Student: A tryptophan on a helix, right beside a glutamate, marks this site on thiamine pyrophosphokinase from Flammeovirga. The binder is a nanobody, numbered sequentially rather than by an antibody scheme.

Target: MSSHHIVRDDQEPAVLVLHIDEANLEYIQSLLEWSPIVIAVEETLEKLLSMDIKVDWVLVRESYLEKARILMQNQVPYKLEILLHEELNDAFNWLKTEGHKAVNVILKEFSKEQESFFLKQDYLKTVVTFFENKRGIIAKQDKYEKWLKKGVSLLFKAERTENLNHTQGDIWEVKEDGMIIIDAQPPYFVFEYLT

Starting nanobody: QVQLVESGGSLVQPGGSLRLSCAASGRISSLSSMGWFRQAPGKEREFVAAINFLAEFINYADSAKGRFTLSRDNTKNTVYLQMNSLKPDDTAVYYCAAKVPGRGRIQPDGMNYWGQGTQVTVSS

Computed backbone of the complex, before any changes:
Amino acid sequence: MSSHHIVRDDQEPAVLVLHIDEANLEYIQSLLEWSPIVIAVEETLEKLLSMDIKVDWVLVRESYLEKARILMQNQVPYKLEILLHEELNDAFNWLKTEGHKAVNVILKEFSKEQESFFLKQDYLKTVVTFFENKRGIIAKQDKYEKWLKKGVSLLFKAERTENLNHTQGDIWEVKEDGMIIIDAQPPYFVFEYLT
Amino acid sequence: QVQLVESGGSLVQPGGSLRLSCAASGRISSLSSMGWFRQAPGKEREFVAAINFLAEFINYADSAKGRFTLSRDNTKNTVYLQMNSLKPDDTAVYYCAAKVPGRGRIQPDGMNYWGQGTQVTVSS
Repeated sequence: MSSHHIVRDDQEPAVLVLHIDEANLEYIQSLLEWSPIVIAVEETLEKLLSMDIKVDWVLVRESYLEKARILMQNQVPYKLEILLHEELNDAFNWLKTEGHKAVNVILKEFSKEQESFFLKQDYLKTVVTFFENKRGIIAKQDKYEKWLKKGVSLLFKAERTENLNHTQGDIWEVKEDGMIIIDAQPPYFVFEYLT
Repeated sequence: QVQLVESGGSLVQPGGSLRLSCAASGRISSLSSMGWFRQAPGKEREFVAAINFLAEFINYADSAKGRFTLSRDNTKNTVYLQMNSLKPDDTAVYYCAAKVPGRGRIQPDGMNYWGQGTQVTVSS
């Protein structure tokens, strides 16, 4: 194995795939280009494997264990844990136990309970979420600054911004190519629509 | 098209420091990654460090961890590689590279754009 062909997987943020469909597949595949640890759950394991995606960690109910073992029989090494409580809580505890400090979470929906869970994390250095074509990051300081192209849509709550036009609800649009500024009480999510 | 121009390569003594710069121009908003590779005489080009723009993460090769720092100036579309505690083994041509989604893994044959390279020589 040559160093010029491999980015070390344990340095790259893990990818926790809680949902997979045609709408998020291209985004997931872009993350896989970095050879991350891929974590599957009961809902996503079969689909990931059917697409020849290497799965590293499997988190499933006890009642699903034998099926998971059969599905994974030709793919080693992998790790398997029994889901005891809730997928996010159990997966994040597993990441903490294994020393991972960053994760991409692929979601079907983004509930207030999930938002609160992510905002309270103090162990994980970076949490990036994706649902319904929106990439969400956590702003941890009063100001969030990023260079963005004109016309990019964002979803966030704040009363003070620069280089952004309010369009509807909590949706904002980048006014011109350049730096945007969001001023709000941290921590909070900023979602970027990915076309 | 994206153009990448490196600068900052020089001759330096062991234990010294250098900062490399890579200025990007063109359609840079399409990039999923920017970073550095290097190639020593008689060796294959190898990964040094890169920014994963999707995951908001900077990845380093083992040989670079703790000694090299990658940083970015968005207002100038420039990526820097600060190299400290340089060793003779760091002697190489350092290449800036950039990638769009969909070409494969972060390795030489998966990168879409390359700079011309800048020579770093650490003399014993």

How do they meet?

Tutor: Every structure and binding effect here is predicted, not measured. The binder's Ser33, Ala50, Asn52, Asn59 and Ile106 surround that tryptophan, Trp34. CDR3 engages target Glu33, while CDR2 reaches target Glu12, Pro13 and Arg135. All mutations are in the binder.

Student: The first mutant combines Ala55Ser and Gln107Arg. Ala55 in CDR2 rests on target Pro13, and Gln107 in CDR3 grazes target His4 and His5. What happens?

Tutor: It ranks far lower than the start, which remains the running best. No reliable pose emerges, and the two mutations' effects cannot be separated here.

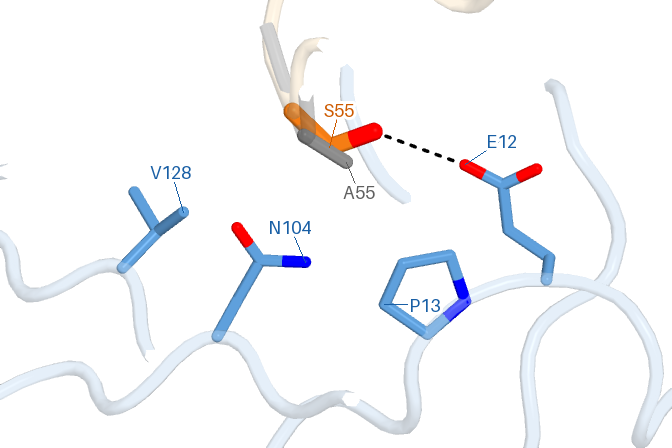
Ala55Ser is shown near target Glu12, Pro13, Asn104 and Val128, with the old side chain gray, the new one orange and target residues blue. In every panel, a dashed line is a polar contact in that particular model; the description keeps to bonds found in a majority of the models.

Student: What about Phe57Arg? That CDR2 ring lies against target Gln11, Glu12, Pro13 and Ala102.

Tutor: Predicted binding is about unchanged, so Phe57 stays. In a different pose, arginine contacts target Val7 and Pro13, forms a salt bridge with Glu12 and hydrogen-bonds to the Asp9 backbone. These polar contacts may simply offset the ring's lost packing.

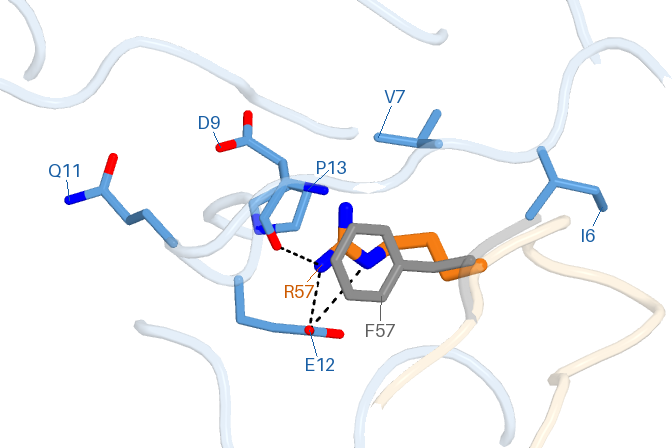
Phe57Arg is shown near target Val7, Asp9, Glu12 and Pro13, with the old binder laid onto the new pose.

Student: And Leu31Asp with Gln107Gly? The binder's Leu31, in CDR1, has no steady target contact, and Gln107 only brushes the target.

Tutor: This is a much poorer predicted binder, without a dependable pose, and it is dropped. Contacts don't explain why, though either mutation might disturb a loop's shape.

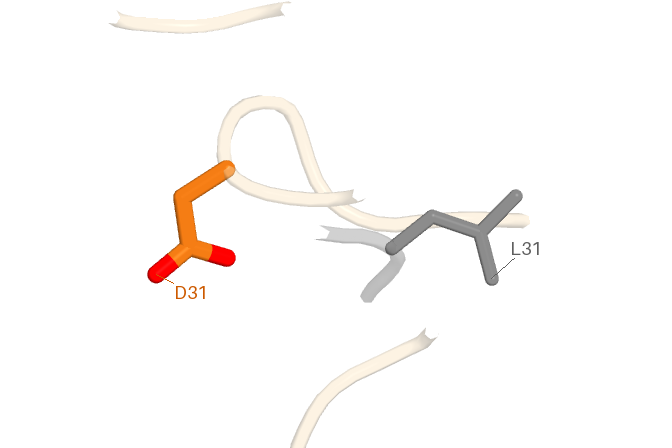
Leu31Asp is laid onto the earlier pose, with no target residue close enough to draw.

Student: Arg105 in CDR3 hydrogen-bonds to target Ser35. How does Arg105His fare?

Tutor: It is predicted to bind more tightly and becomes the running best. Histidine keeps the Ser35 bond, packs against target Glu33 and hydrogen-bonds to its backbone. The compact polar ring probably fits this helix end better than a long, flexible chain.

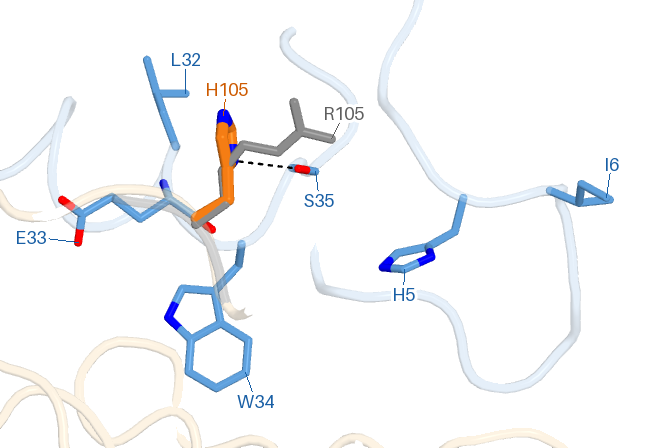
Arg105His is shown with target Leu32, Glu33, Trp34 and Ser35.

Student: Suppose Ile51Arg comes with His105Arg. Ile51 in CDR2 skims target Trp34, and His105 holds target Glu33 and Ser35.

Tutor: The pair is predicted to destabilize the complex greatly, so neither is kept. Arg51 makes no steady contact, and Arg105 retains only the Ser35 bond. Binder Glu56 also loses target Val128, and binder Arg103 its backbone bond to Glu33. Undoing the histidine likely explains part of the drop, and Arg51 may add to it.

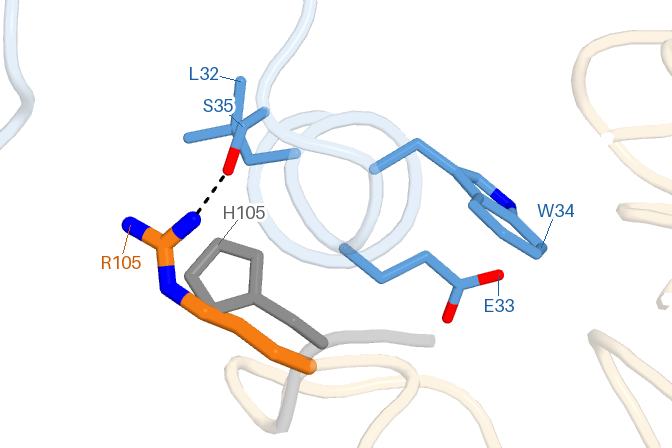
His105Arg is shown with target Leu32, Glu33, Trp34 and Ser35.

Student: What of Ala55Lys plus Phe57Val? Ala55 touches target Pro13, and Phe57 covers the target loop from Asp10 to Pro13.

Tutor: That mutant ranks lower and is set aside. Lysine forms a salt bridge with target Glu12 and touches target Leu31, but valine hardly reaches Pro13. The pose shifts: binder Ser33 and Ala50 leave Trp34 as Phe47 meets it, and binder Asn52 trades Glu12 for the target's Ser30 backbone. The new contacts apparently fail to repay those lost.

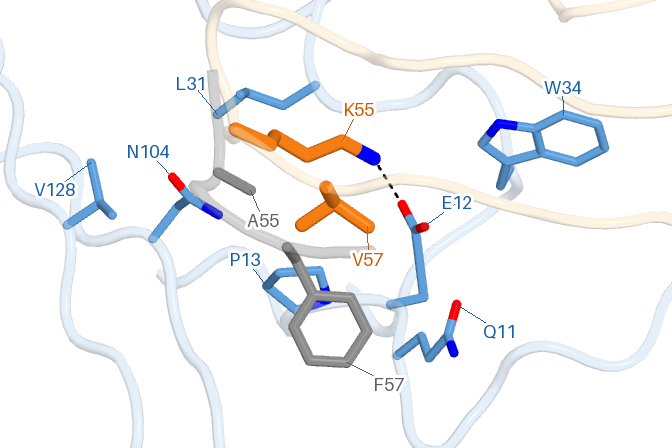
Ala55Lys and Phe57Val are shown with target Glu12, Pro13, Leu31 and Trp34.

Student: Leu54 in CDR2 sits against target Ser30 and Leu31, its backbone bonded to target Arg135. What does Leu54Met do?

Tutor: It is predicted to bind far more weakly, so leucine stays. Methionine keeps those contacts and also reaches target Tyr27, so the contacts don't explain the loss. Perhaps branched leucine fits the helix with less flexibility to give up.

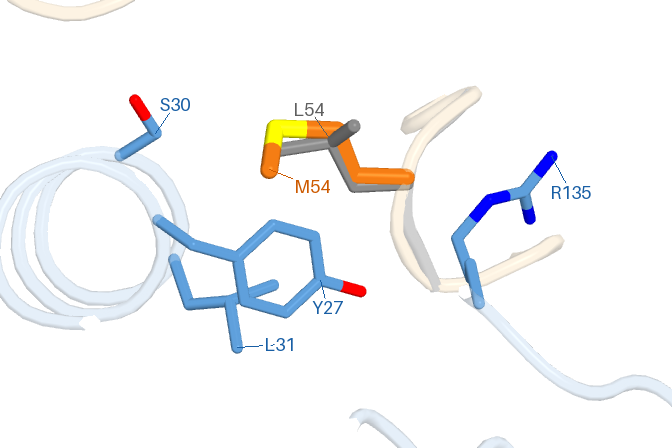
Leu54Met is shown with target Tyr27, Ser30, Leu31 and Arg135.

Student: And Asn52Tyr? This CDR2 asparagine hydrogen-bonds to target Glu12 and leans on Trp34.

Tutor: The mutation is predicted to be very harmful and is discarded. The binder cannot be placed with confidence. A bulky ring may not fit where the small amide links those two target residues.

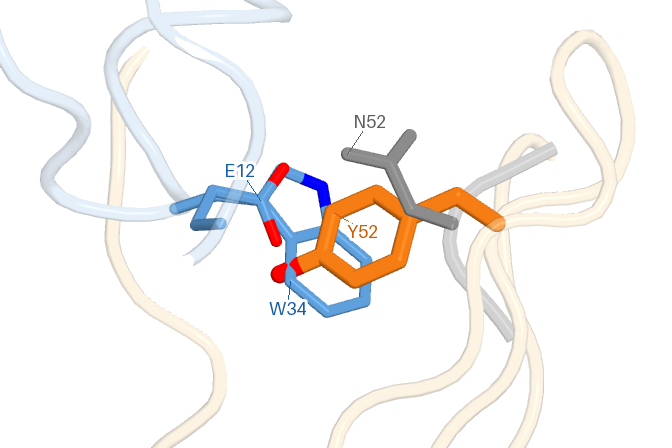
Asn52Tyr is laid onto the earlier pose beside target Glu12 and Trp34.

Student: Arg103 in CDR3 bonds to target Glu33 through its backbone. What about Arg103Lys?

Tutor: It gives a better predicted binder, and Lys103 joins His105 in the running best. The backbone bond and positive charge both persist, so the contacts offer no clear reason.

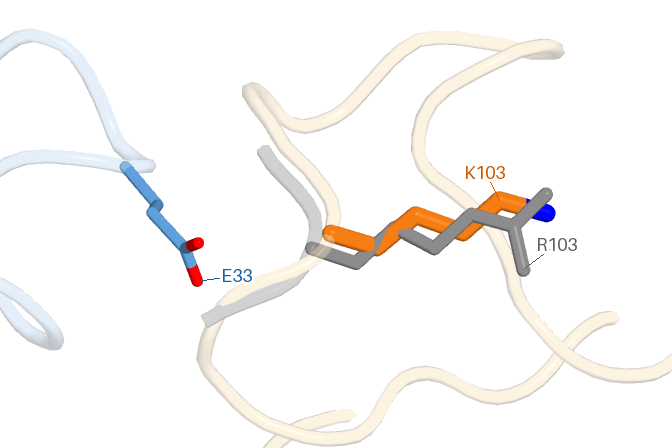
Arg103Lys is shown with target Glu33.

Student: What does Ala55Ser do alone, at that contact with target Pro13?

Tutor: It ranks far lower, with no trustworthy pose, so alanine stays. This spot may favor a nonpolar methyl over a hydroxyl that must shed water. Serine could therefore have been enough to sink the first mutant.

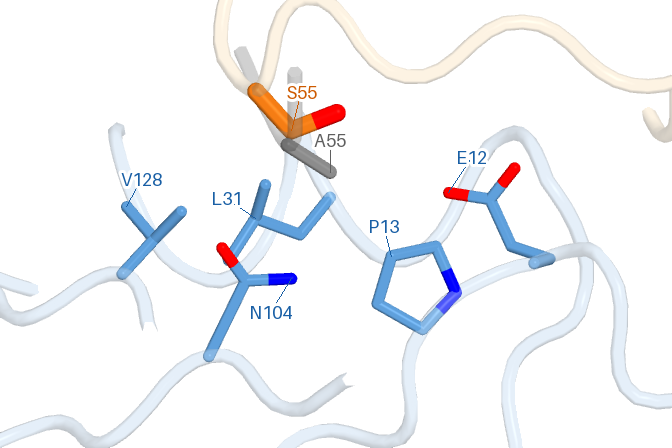
Ala55Ser is shown with target Glu12, Pro13, Leu31, Asn104 and Val128.

Student: How about Phe57His, where the ring meets target Gln11, Glu12, Pro13 and Ala102?

Tutor: It is predicted to be harmless but no real gain, so the running best stands. Histidine lies along target Asp10 to Pro13 and hydrogen-bonds to the Gln11 backbone. Binder Phe53 gains a backbone bond to target Arg135, while binder Glu56 loses a salt bridge to target Lys146. The changes may cancel.

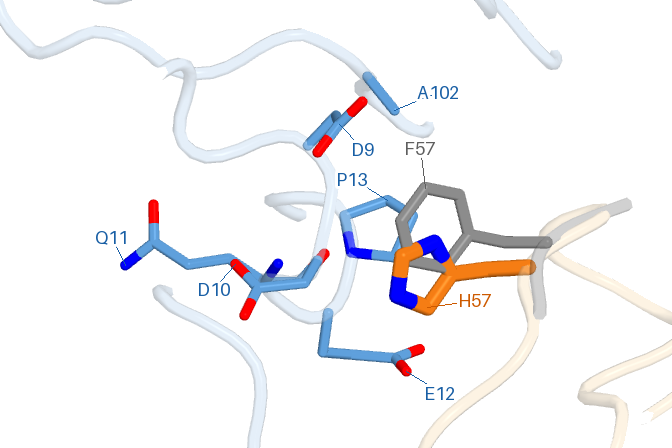
Phe57His is shown with target Asp10, Gln11, Glu12, Pro13 and Ala102.

Student: Asn52Val puts a similarly sized residue where asparagine links target Glu12 and Trp34. What follows?

Tutor: Much weaker binding is predicted, with no settled pose, and it is not kept. Valine's side chain cannot hydrogen-bond to Glu12, which suggests that small size is not enough.

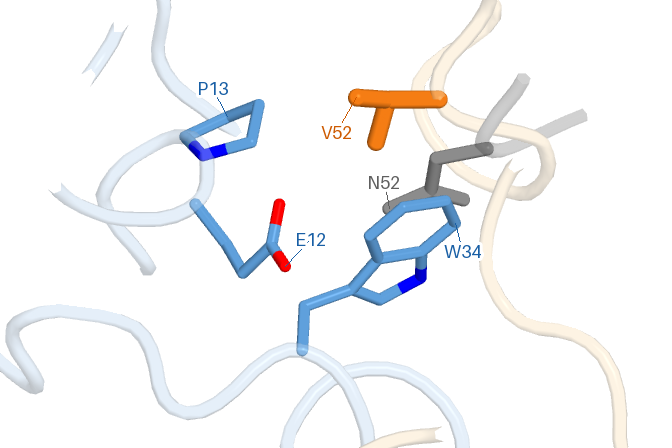
Asn52Val is shown with target Glu12, Pro13 and Trp34.

Student: And Asn52Arg, replacing that same link with a positive charge?

Tutor: This mutant ranks far lower too, and its placement is uncertain. Asn52 stays. Arginine could in principle pair with target Glu12, but all three replacements suggest a need for a short side chain with a precisely placed hydrogen bond.

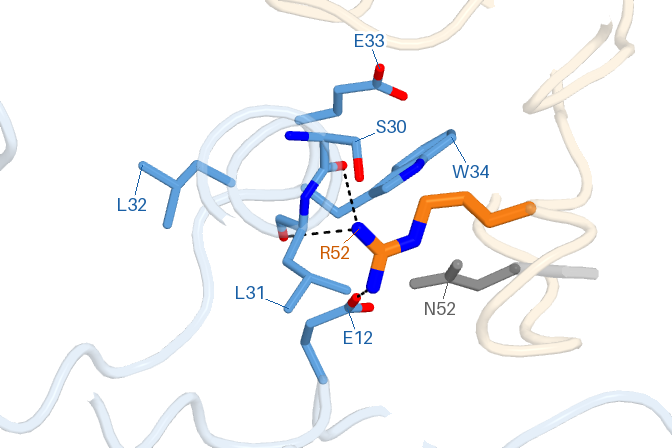
Asn52Arg is shown with target Glu12 and Ser30 through Trp34.

Student: Gly104 in CDR3 makes a backbone hydrogen bond to target Glu33. What happens with Gly104Pro?

Tutor: It is predicted to destabilize the complex severely, so glycine remains. Proline scarcely touches Glu33. Binder His105 gains a backbone bond to Glu33 and contact with Trp34, but binder Lys99 loses its packing on Glu33, and Ile106 its backbone bond there. Proline lacks a backbone NH and restricts the chain, which probably reshapes the loop.

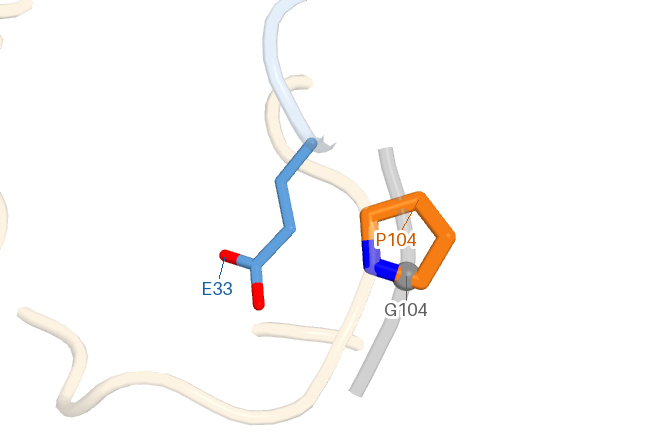
Gly104Pro is shown with target Glu33.

Student: What about Ile51Asp, where isoleucine only grazes target Trp34?

Tutor: It is predicted to be helpful, and Asp51 enters the running best. Aspartate makes the same marginal contact, and binder Glu56 loses its salt bridge to target Lys146, so the contacts leave this gain unexplained.

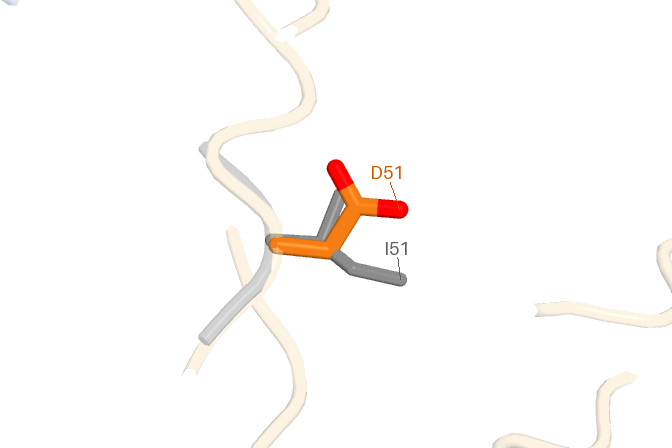
Ile51Asp is shown with no target residue close enough to draw.

Student: And Phe57His together with Gln107Gly? Phe57 lies along target Asp10 to Pro13, while Gln107 now has no steady contact.

Tutor: The pair ranks higher, and both are kept. His57 hydrogen-bonds to the backbones of target Asp10 and Gln11 and packs against Asp10, Glu12 and Pro13. Gly107 makes no lasting contact. Histidine alone was neutral before Asp51 arrived, so the gain may come from glycine or from the combination. Glycine's acceptance here also hints that Leu31Asp caused the earlier pair's drop.

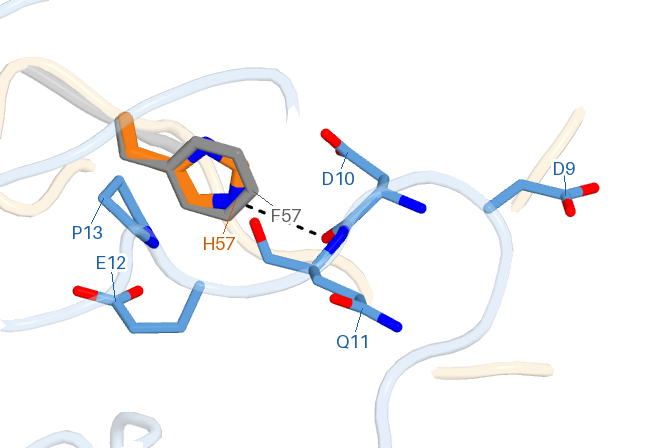
Phe57His is shown with target Asp9 through Pro13.

Student: Which design is best overall?

Tutor: The one carrying Ile51Asp, Phe57His, Arg103Lys, Arg105His and Gln107Gly. It ranks far higher than the start, with a confidently predicted interface.

Final nanobody: QVQLVESGGSLVQPGGSLRLSCAASGRISSLSSMGWFRQAPGKEREFVAADNFLAEHINYADSAKGRFTLSRDNTKNTVYLQMNSLKPDDTAVYYCAAKVPGKGHIGPDGMNYWGQGTQVTVSS

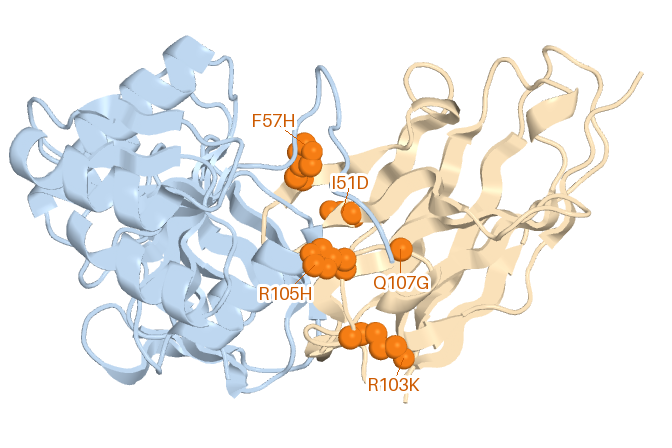
The final complex is shown with the target pale blue, the binder pale orange and side chains that differ from the start as orange spheres.

Student: So what does this target want from a binder?

Tutor: The predictions favor enclosing target Trp34 with binder Ser33, Ala50, Asn52, Asn59 and Ile106, with both asparagines bonding to target Glu12. In CDR2 they favor leucine at 54 against the helix, alanine at 55 on target Pro13, and a ring at 57 along the neighboring loop, although arginine is tolerated there. Binder Glu56 supplies a negative charge opposite target Arg135.

Target Glu33 is held by binder Lys99 and the CDR3 backbone, where the predictions favor glycine at 104 and compact, polar histidine at 105. Asp51, Lys103 and Gly107 belong to the favored design without new contacts to explain them.

They argue against replacing Asn52, and against methionine at 54, serine at 55 or proline at 104. At closely fitted positions, even a conservative mutation can carry a large predicted cost.